User: The target is UvrY, a response regulator from Pseudomonadota. Where does this 75-residue minibinder sit on it?

Target sequence: MIHVLLLDDHAVVRAGYRQLIDAEPDMCVVAACATSAQACEQLRLQQIDVAVVDLSLKDDSGLQAIQRLRARLASLRILVFTMHAQQSYALQALRAGALGYLTKDSDPQAMLDAVRQVAQGRRVFSSELVEAMLDPLEVERGGPLRQLTPREFDVLRLAAQGLATRAIAEAMHLGDKTVLNYMSLIRQKLGAANDLQLLRLAAQNGLVEL

Starting binder: MTDEERFAIYLFIVGAAQLAREGRADVVYDAMFEHFSLATLEEAVEEFLADRDGRYGPEFRRALRELRRRLRARS

Folding the sequences together gives this model.
């Protein structure tokens, strides 16, 4: 029996996934959480084999949630299931410690099969992503966002969505000054002279549509 | 209807189709009426039935028509 935790901030989406997973004979949902804090509490209270995590958490960072959960339980196997199809998101999820990454436009059977594979310790990423990671020339030339840490990536993502410094700080539980420092570091790493160039780079790498 | 509601309703219909094979779909339909307004479910049914790209298999479509039948019985 695979014990599954769901982390998604939409109650109706959690209900839909619970219903699908609980219908399978070999898995069940033991916790359904809106925040990483709730998920960490459930790791203490329940035996959990796989966490299915959405990256688009309203009052939390999904990439930081992965890191937080793995810090609490190193054996936890994490499958990301998200609306974001861009390779940059999948790479950052892998770097944060996820074993698998699927988009929500996938067949629900593919999600159930991915839970089984991840529960066995197998990676579930597209072959294109795996190949890109194995090619050192592609990594070096493949996009400036590869240089970012998961936290820097999240700051850029929220900024590219149009959030002001204070809103980013609140979402990431950081001080306003710390967010400004991250933005400066991100501009330096990406070679952007100003925020307009930074937004162009974010759009070219799939974080926002202009 | 929000994109999240559309996706959740899609998941419920997939689940209803799966459990219909075992005669257990009623619990899924009852949950849909608890989580969504009738107007939202009607909008979703119209949208999914309008699919001209053949994205949905026969079991999904059967479950979708069953949802429509239950919605009509409540109006």
């Amino acid at each position: 029996m695979i014990h599954v935790l769901l982390l998604d901030d939409h109650a109706v989406v959690r209900a839909g996934y619970r219903q699908l997973i609980d219908a399978e004979p070999d898995m069940c949902v033991v916790a359904a959480c809106a925040t990483s804090a709730q998920a960490c509490e459930q790791l203490r209270l329940q035996q959990i084999d796989v966490a299915v995590v959405d990256l688009s958490l309203k009052d939390d960072s999904g990439l930081q949630a992965i890191q937080r959960l793995r810090a609490r339980l190193a054996s936890l196997r994490i499958l990301v299931f998200t609306m974001h199809a861009q390779q940059s998101y999948a790479l950052q999820a892998l770097r944060a410690g996820a074993l698998g990454y699927l988009t929500k436009d996938s067949d629900p059977q593919a999600m159930l099969d991915a839970v089984r594979q991840v529960a066995q310790g197998r990676r579930v990423f597209s072959s294109e992503l795996v190949e890109a990671m194995l090619d050192p020339l592609e990594v070096e030339r493949g996009g400036p966002l590869r240089q970012l840490t998961p936290r820097e990536f999240d700051v850029l993502r929220l900024a590219a969505q149009g959030l002001a410094t204070r809103a980013i700080a609140e979402a990431m539980h950081l001080g306003d000054k710390t967010v400004l420092n991250y933005m400066s570091l991100i501009r330096q790493k990406l070679g952007a002279a100003n925020d307009l160039q930074l937004l162009r780079l974010a759009a070219q790498n799939g974080l926002v549509e202009l | 209807m929000t994109d999240e509601e559309r996706f959740a309703i899609y998941l419920f219909i997939v689940g209803a189709a799966q459990l219909a094979r075992e005669g257990r779909a009623d619990v899924v339909y009852d949950a849909m009426f608890e989580h969504f307004s009738l107007a939202t479910l009607e909008e979703a049914v119209e949208e999914f039935l309008a699919d001209r790209d053949g994205r949905y298999g026969p079991e999904f479509r059967r479950a979708l028509r069953e949802l429509r039948r239950r919605l009509r019985a409540r109006s």

Reply: The site combines a largely nonpolar target helix, from Val12 to Ala23, with a neighboring stretch from Lys104 to Leu112. The binder lays its first helix across both, with its second alongside. All structures and binding effects here are predictions, not measurements, and may be mistaken.

User: What happens on changing binder phenylalanine 7 to tyrosine and phenylalanine 12 to tyrosine?

Reply: The pair is predicted to weaken binding. Phe7 originally meets the target's Val13, Tyr17 and Lys104, while Phe12 covers its Ala15 and Gly16. Burying hydroxyls may be costly, but the variant has no reliable pose to confirm that.

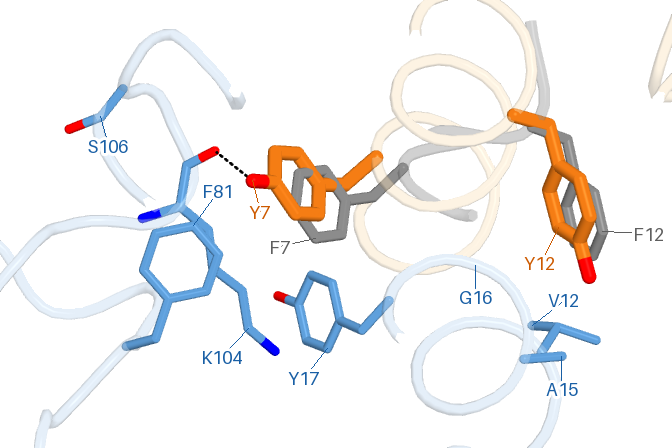
Phenylalanines 7 and 12 to tyrosine, with old side chains gray, new ones orange and target residues, including Gly16 and Tyr17, blue. Throughout, dashed lines are the polar contacts of just the one model drawn; the description keeps to bonds found in a majority of the models.

User: And leucine 11 to serine with phenylalanine 12 to serine?

Reply: That is a poorer predicted binder, so the start remains the incumbent, the best design so far. Leu11 rests against target Gly16, Tyr17 and Leu20. The serines cannot be placed confidently, but probably sacrifice nonpolar coverage.

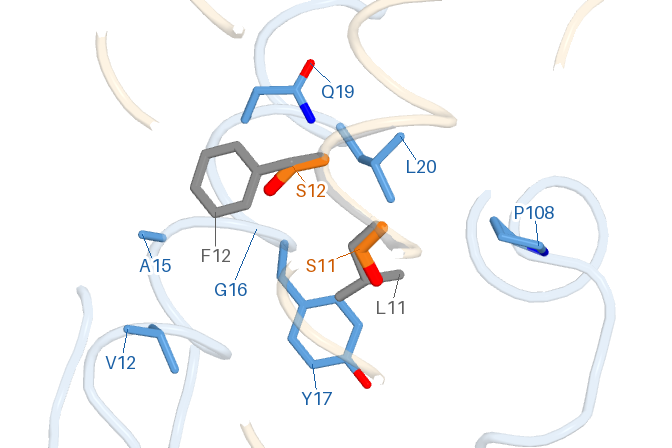
Leucine 11 and phenylalanine 12 to serine, overlaid on the earlier pose near target Gly16 and Leu20.

User: What about tyrosine 10 to arginine?

Reply: This change is predicted to be helpful and is carried forward. Like tyrosine, Arg10 touches target Pro108, but it adds hydrogen bonds to the backbone of Lys104 and Ser106. Its long, donor-rich side chain seems suited to that loop's carbonyls.

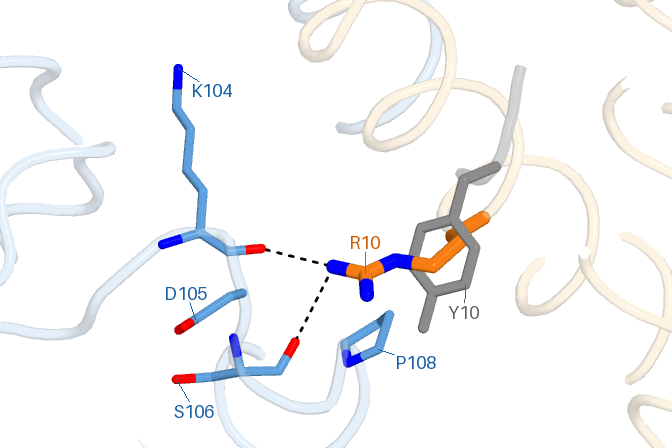
Tyrosine 10 to arginine, beside target Lys104, Ser106 and Pro108.

User: How does phenylalanine 12 to leucine fare?

Reply: It is predicted to weaken binding greatly. The incumbent's ring lies over target Ala15, Gly16 and Gln19. A shorter, branched side chain may fit there poorly, though the new pose is uncertain.

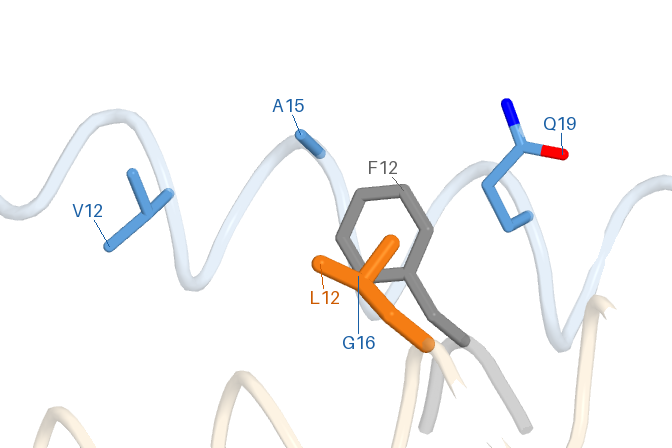
Phenylalanine 12 to leucine, near target Ala15, Gly16 and Gln19.

User: And leucine 11 to phenylalanine with phenylalanine 12 to tryptophan?

Reply: Together they are predicted to be very harmful. Both original residues lie against target Gly16, where larger rings might hold the helices apart. No dependable pose emerges, and neither change can be blamed alone.

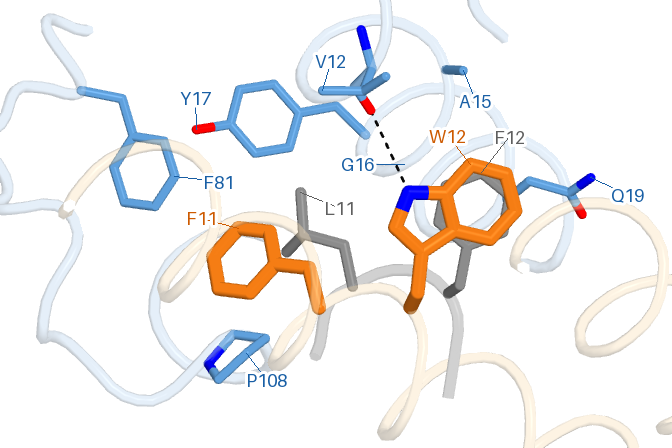
Leucine 11 to phenylalanine and phenylalanine 12 to tryptophan, around target Gly16 and Tyr17.

User: What does phenylalanine 7 to methionine do?

Reply: It gives a much poorer predicted binder. The incumbent's Phe7 nestles among target Val13, Tyr17, Phe81 and Lys104. Methionine's placement is unresolved, but a flexible chain may fill that space less well than a ring.

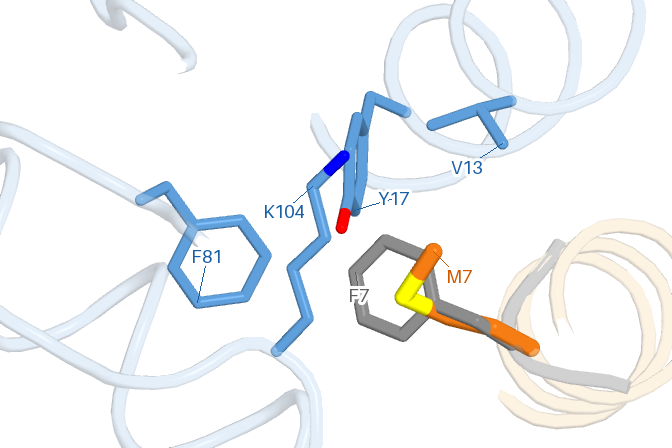
Phenylalanine 7 to methionine, among target Val13, Tyr17, Phe81 and Lys104.

User: And leucine 11 to lysine?

Reply: Binding is predicted to weaken sharply, with no trustworthy pose. Lysine would bring a charge where leucine meets target Gly16, Tyr17 and Leu20, and burying it is probably costly.

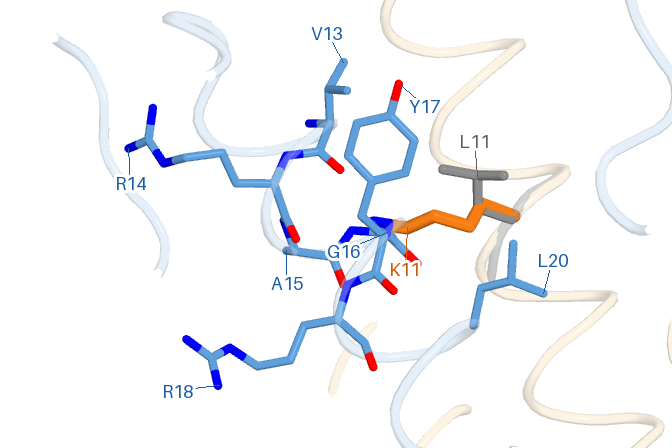
Leucine 11 to lysine, overlaid on the earlier pose near target Gly16, Tyr17 and Leu20.

User: What about arginine 55 to alanine, in a binder loop?

Reply: It is predicted to be harmless but no improvement, so the incumbent keeps Arg55. Arginine hydrogen-bonds to the backbone of target Asp105, whereas alanine makes no lasting contact. That bond apparently contributes little.

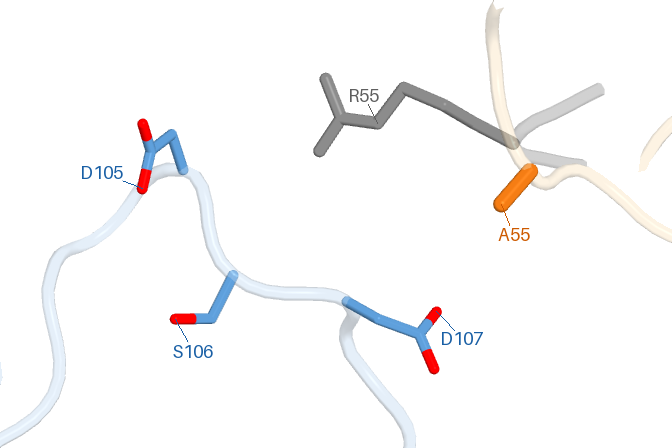
Arginine 55 to alanine, near target Asp105.

User: How about alanine 8 to leucine?

Reply: This change is predicted to be strongly harmful. Ala8 sits against target Val12 and Val13, perhaps with room for little beyond a methyl group. Crowding remains an inference, since the variant cannot be positioned reliably.

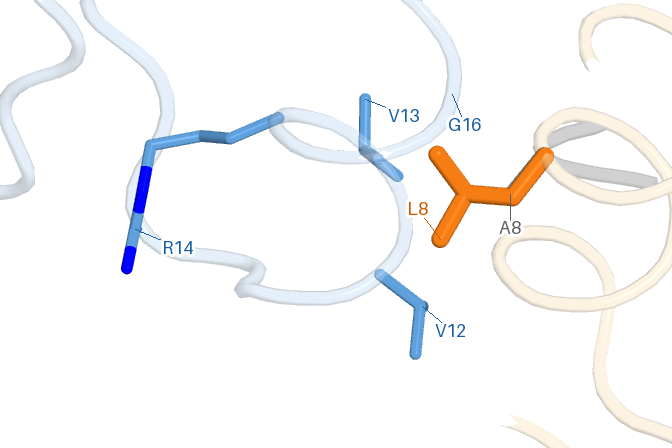
Alanine 8 to leucine, overlaid on the earlier pose beside target Val12 and Val13.

User: And leucine 11 to threonine with glycine 15 to phenylalanine?

Reply: This trial yields a far poorer predicted binder, with an uncertain pose. Threonine may lose Leu11's nonpolar packing. Binder Gly15 only grazes target Gln19, Leu20 and Ala23, yet that gap may be too narrow for a ring. The effects cannot be separated.

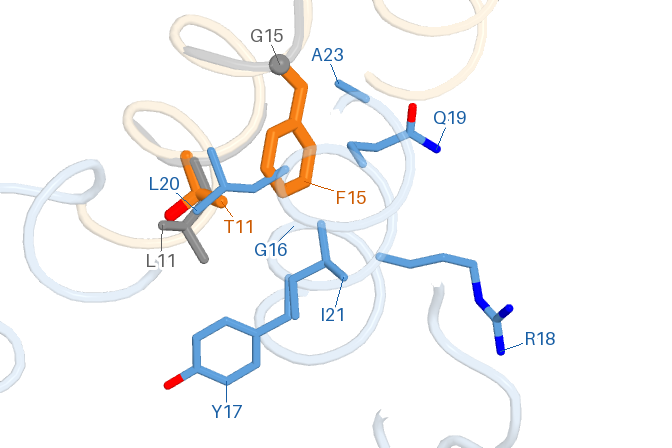
Leucine 11 to threonine and glycine 15 to phenylalanine, overlaid on the earlier pose near target Tyr17, Leu20 and Ala23.

User: What comes of valine 14 to phenylalanine?

Reply: It is predicted to strengthen binding greatly, and joins the incumbent. Both side chains touch target Leu20 and Pro108, while binder Ala8 loses contact with target Val13. The partners alone do not explain the gain; the ring plausibly fills the space between them better.

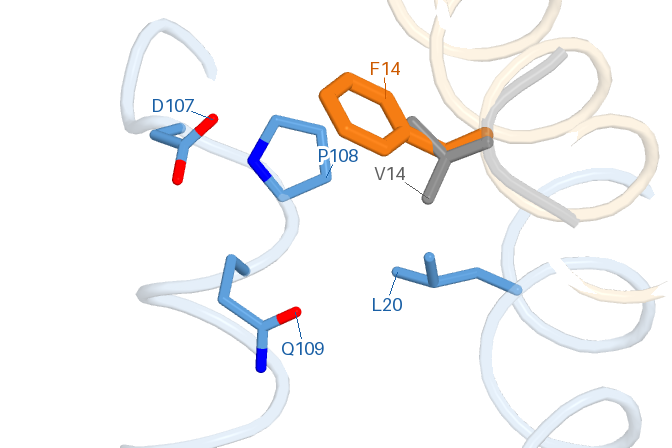
Valine 14 to phenylalanine, beside target Leu20 and Pro108.

User: And phenylalanine 12 to methionine with glutamine 18 to arginine?

Reply: The result is a much better predicted binder, and both changes are kept. Met12 retains the ring's contacts with target Ala15, Gly16 and Gln19. Where Gln18 hydrogen-bonds to target Glu24, Arg18 forms a salt bridge, adding a hydrogen bond to target Gln109. Binder Ala31 also gains contact with target Gln19. Charge pairing may help, but neither change is tested alone.

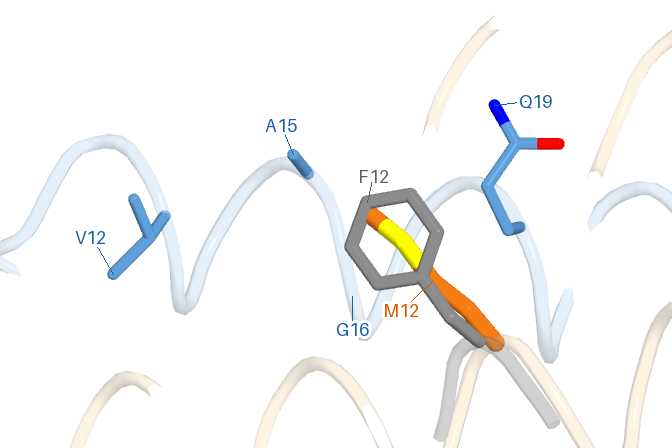
Phenylalanine 12 to methionine, near target Ala15, Gly16 and Gln19.

User: What about changing phenylalanine 14 back to valine?

Reply: The reversal is predicted to be harmful, so Phe14 stays. Valine still meets target Leu20 and Pro108 but misses Gln109, which the ring now reaches. Binder Phe7 also loses target Met111, although Arg18 gains packing against target Glu24. Bulk at position 14 again appears useful.

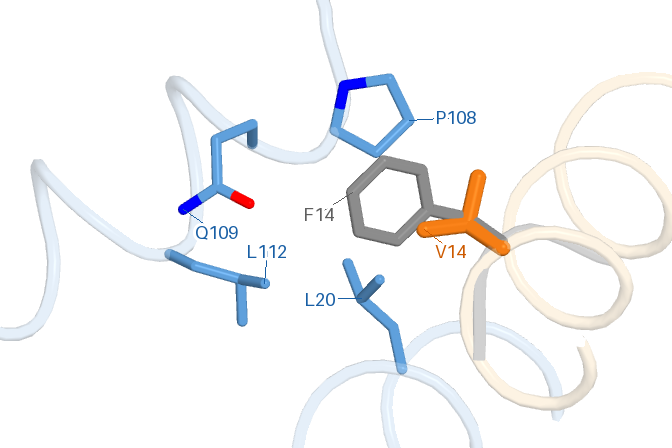
Phenylalanine 14 to valine, near target Leu20, Pro108 and Gln109.

User: How does phenylalanine 7 to methionine fare in this incumbent?

Reply: Again it is predicted to weaken binding substantially. Methionine keeps contact with target Val13, Tyr17 and Lys104 but loses Met111, suggesting that the ring occupies this pocket more fully.

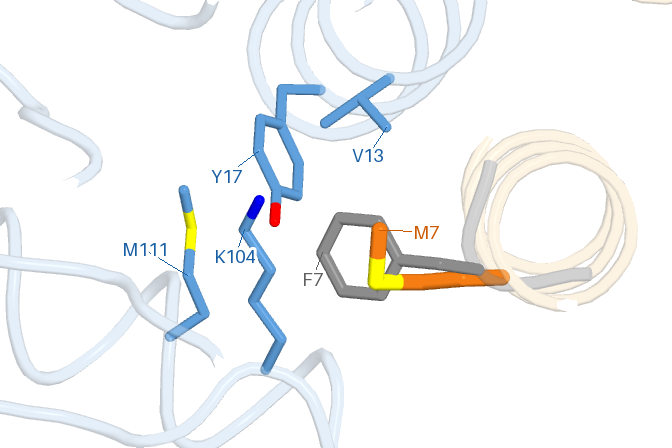
Phenylalanine 7 to methionine, among target Val13, Tyr17, Lys104 and Met111.

User: And phenylalanine 7 to glutamine with alanine 31 to asparagine?

Reply: These changes are predicted to be very harmful. Gln7 touches target Lys104 and hydrogen-bonds to its backbone, but gives up Val13, Tyr17 and Met111. On the binder's second helix, Asn31 only brushes target Gln19, which alanine rests against, while His35 gains contact with target Val12. The lost packing probably outweighs the additions.

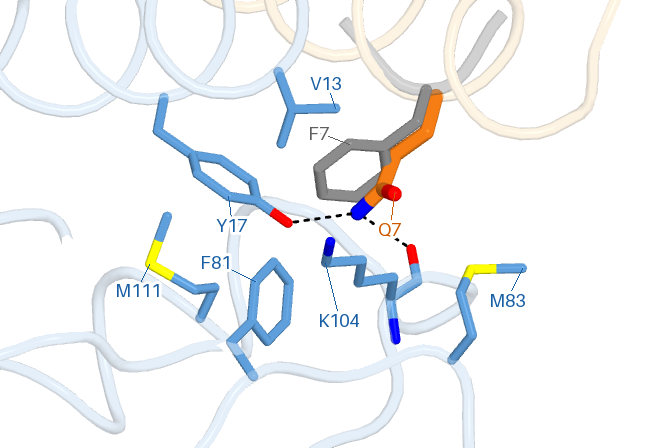
Phenylalanine 7 to glutamine, near target Tyr17, Lys104 and Met111.

User: What about leucine 19 to tryptophan with valine 28 to asparagine?

Reply: That makes a much poorer predicted binder. Trp19 touches target Ala23, as leucine does, while Asn28 nearly loses valine's contact with target Gln19. Added bulk, added polarity or both could be responsible.

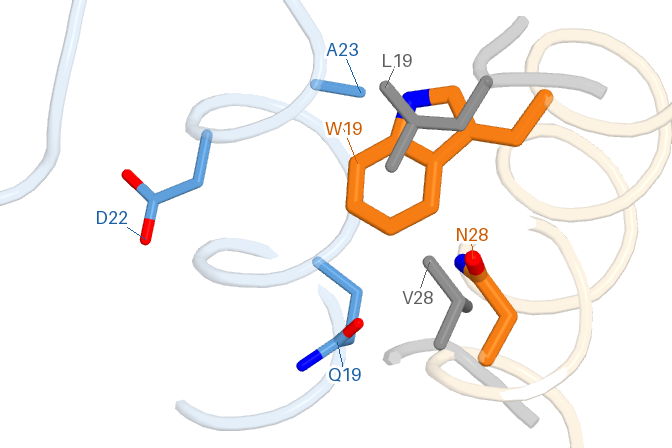
Leucine 19 to tryptophan and valine 28 to asparagine, beside target Gln19 and Ala23.

User: Which design is best overall?

Reply: The incumbent, a far better predicted binder than the start. It carries tyrosine 10 to arginine, phenylalanine 12 to methionine, valine 14 to phenylalanine and glutamine 18 to arginine.

Its sequence: MTDEERFAIRLMIFGAARLAREGRADVVYDAMFEHFSLATLEEAVEEFLADRDGRYGPEFRRALRELRRRLRARS

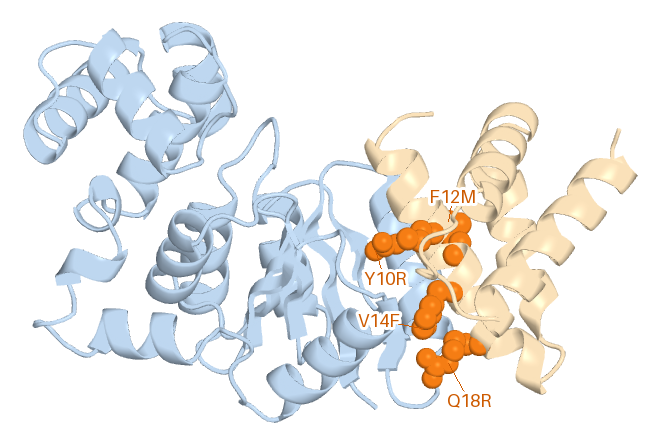
The whole final complex, with the target pale blue, the binder pale orange and side chains that differ from the start as orange spheres.

User: So what does this target want from a binder?

Reply: The predictions favor a closely fitted nonpolar face on the first helix. That means phenylalanine at 7 against target Val13, Tyr17 and Met111, small alanine at 8 against target Val12, leucine at 11 over target Gly16, and phenylalanine at 14 between target Leu20 and Pro108. Shape seems to matter at 12: leucine fares badly, while methionine is favored in combination with Arg18.

Around that face, they favor long, positive side chains, with Arg10 reaching the target's loop backbone and Arg18 pairing with its Glu24. Binder Arg55 appears dispensable.

They argue against losing the ring at 7, enlarging 8 or putting a charge at 11. More tentatively, because those changes come in pairs, they disfavor large rings at 15 and 19, and polar residues at 28 and 31, where small nonpolar side chains rest against target Gln19.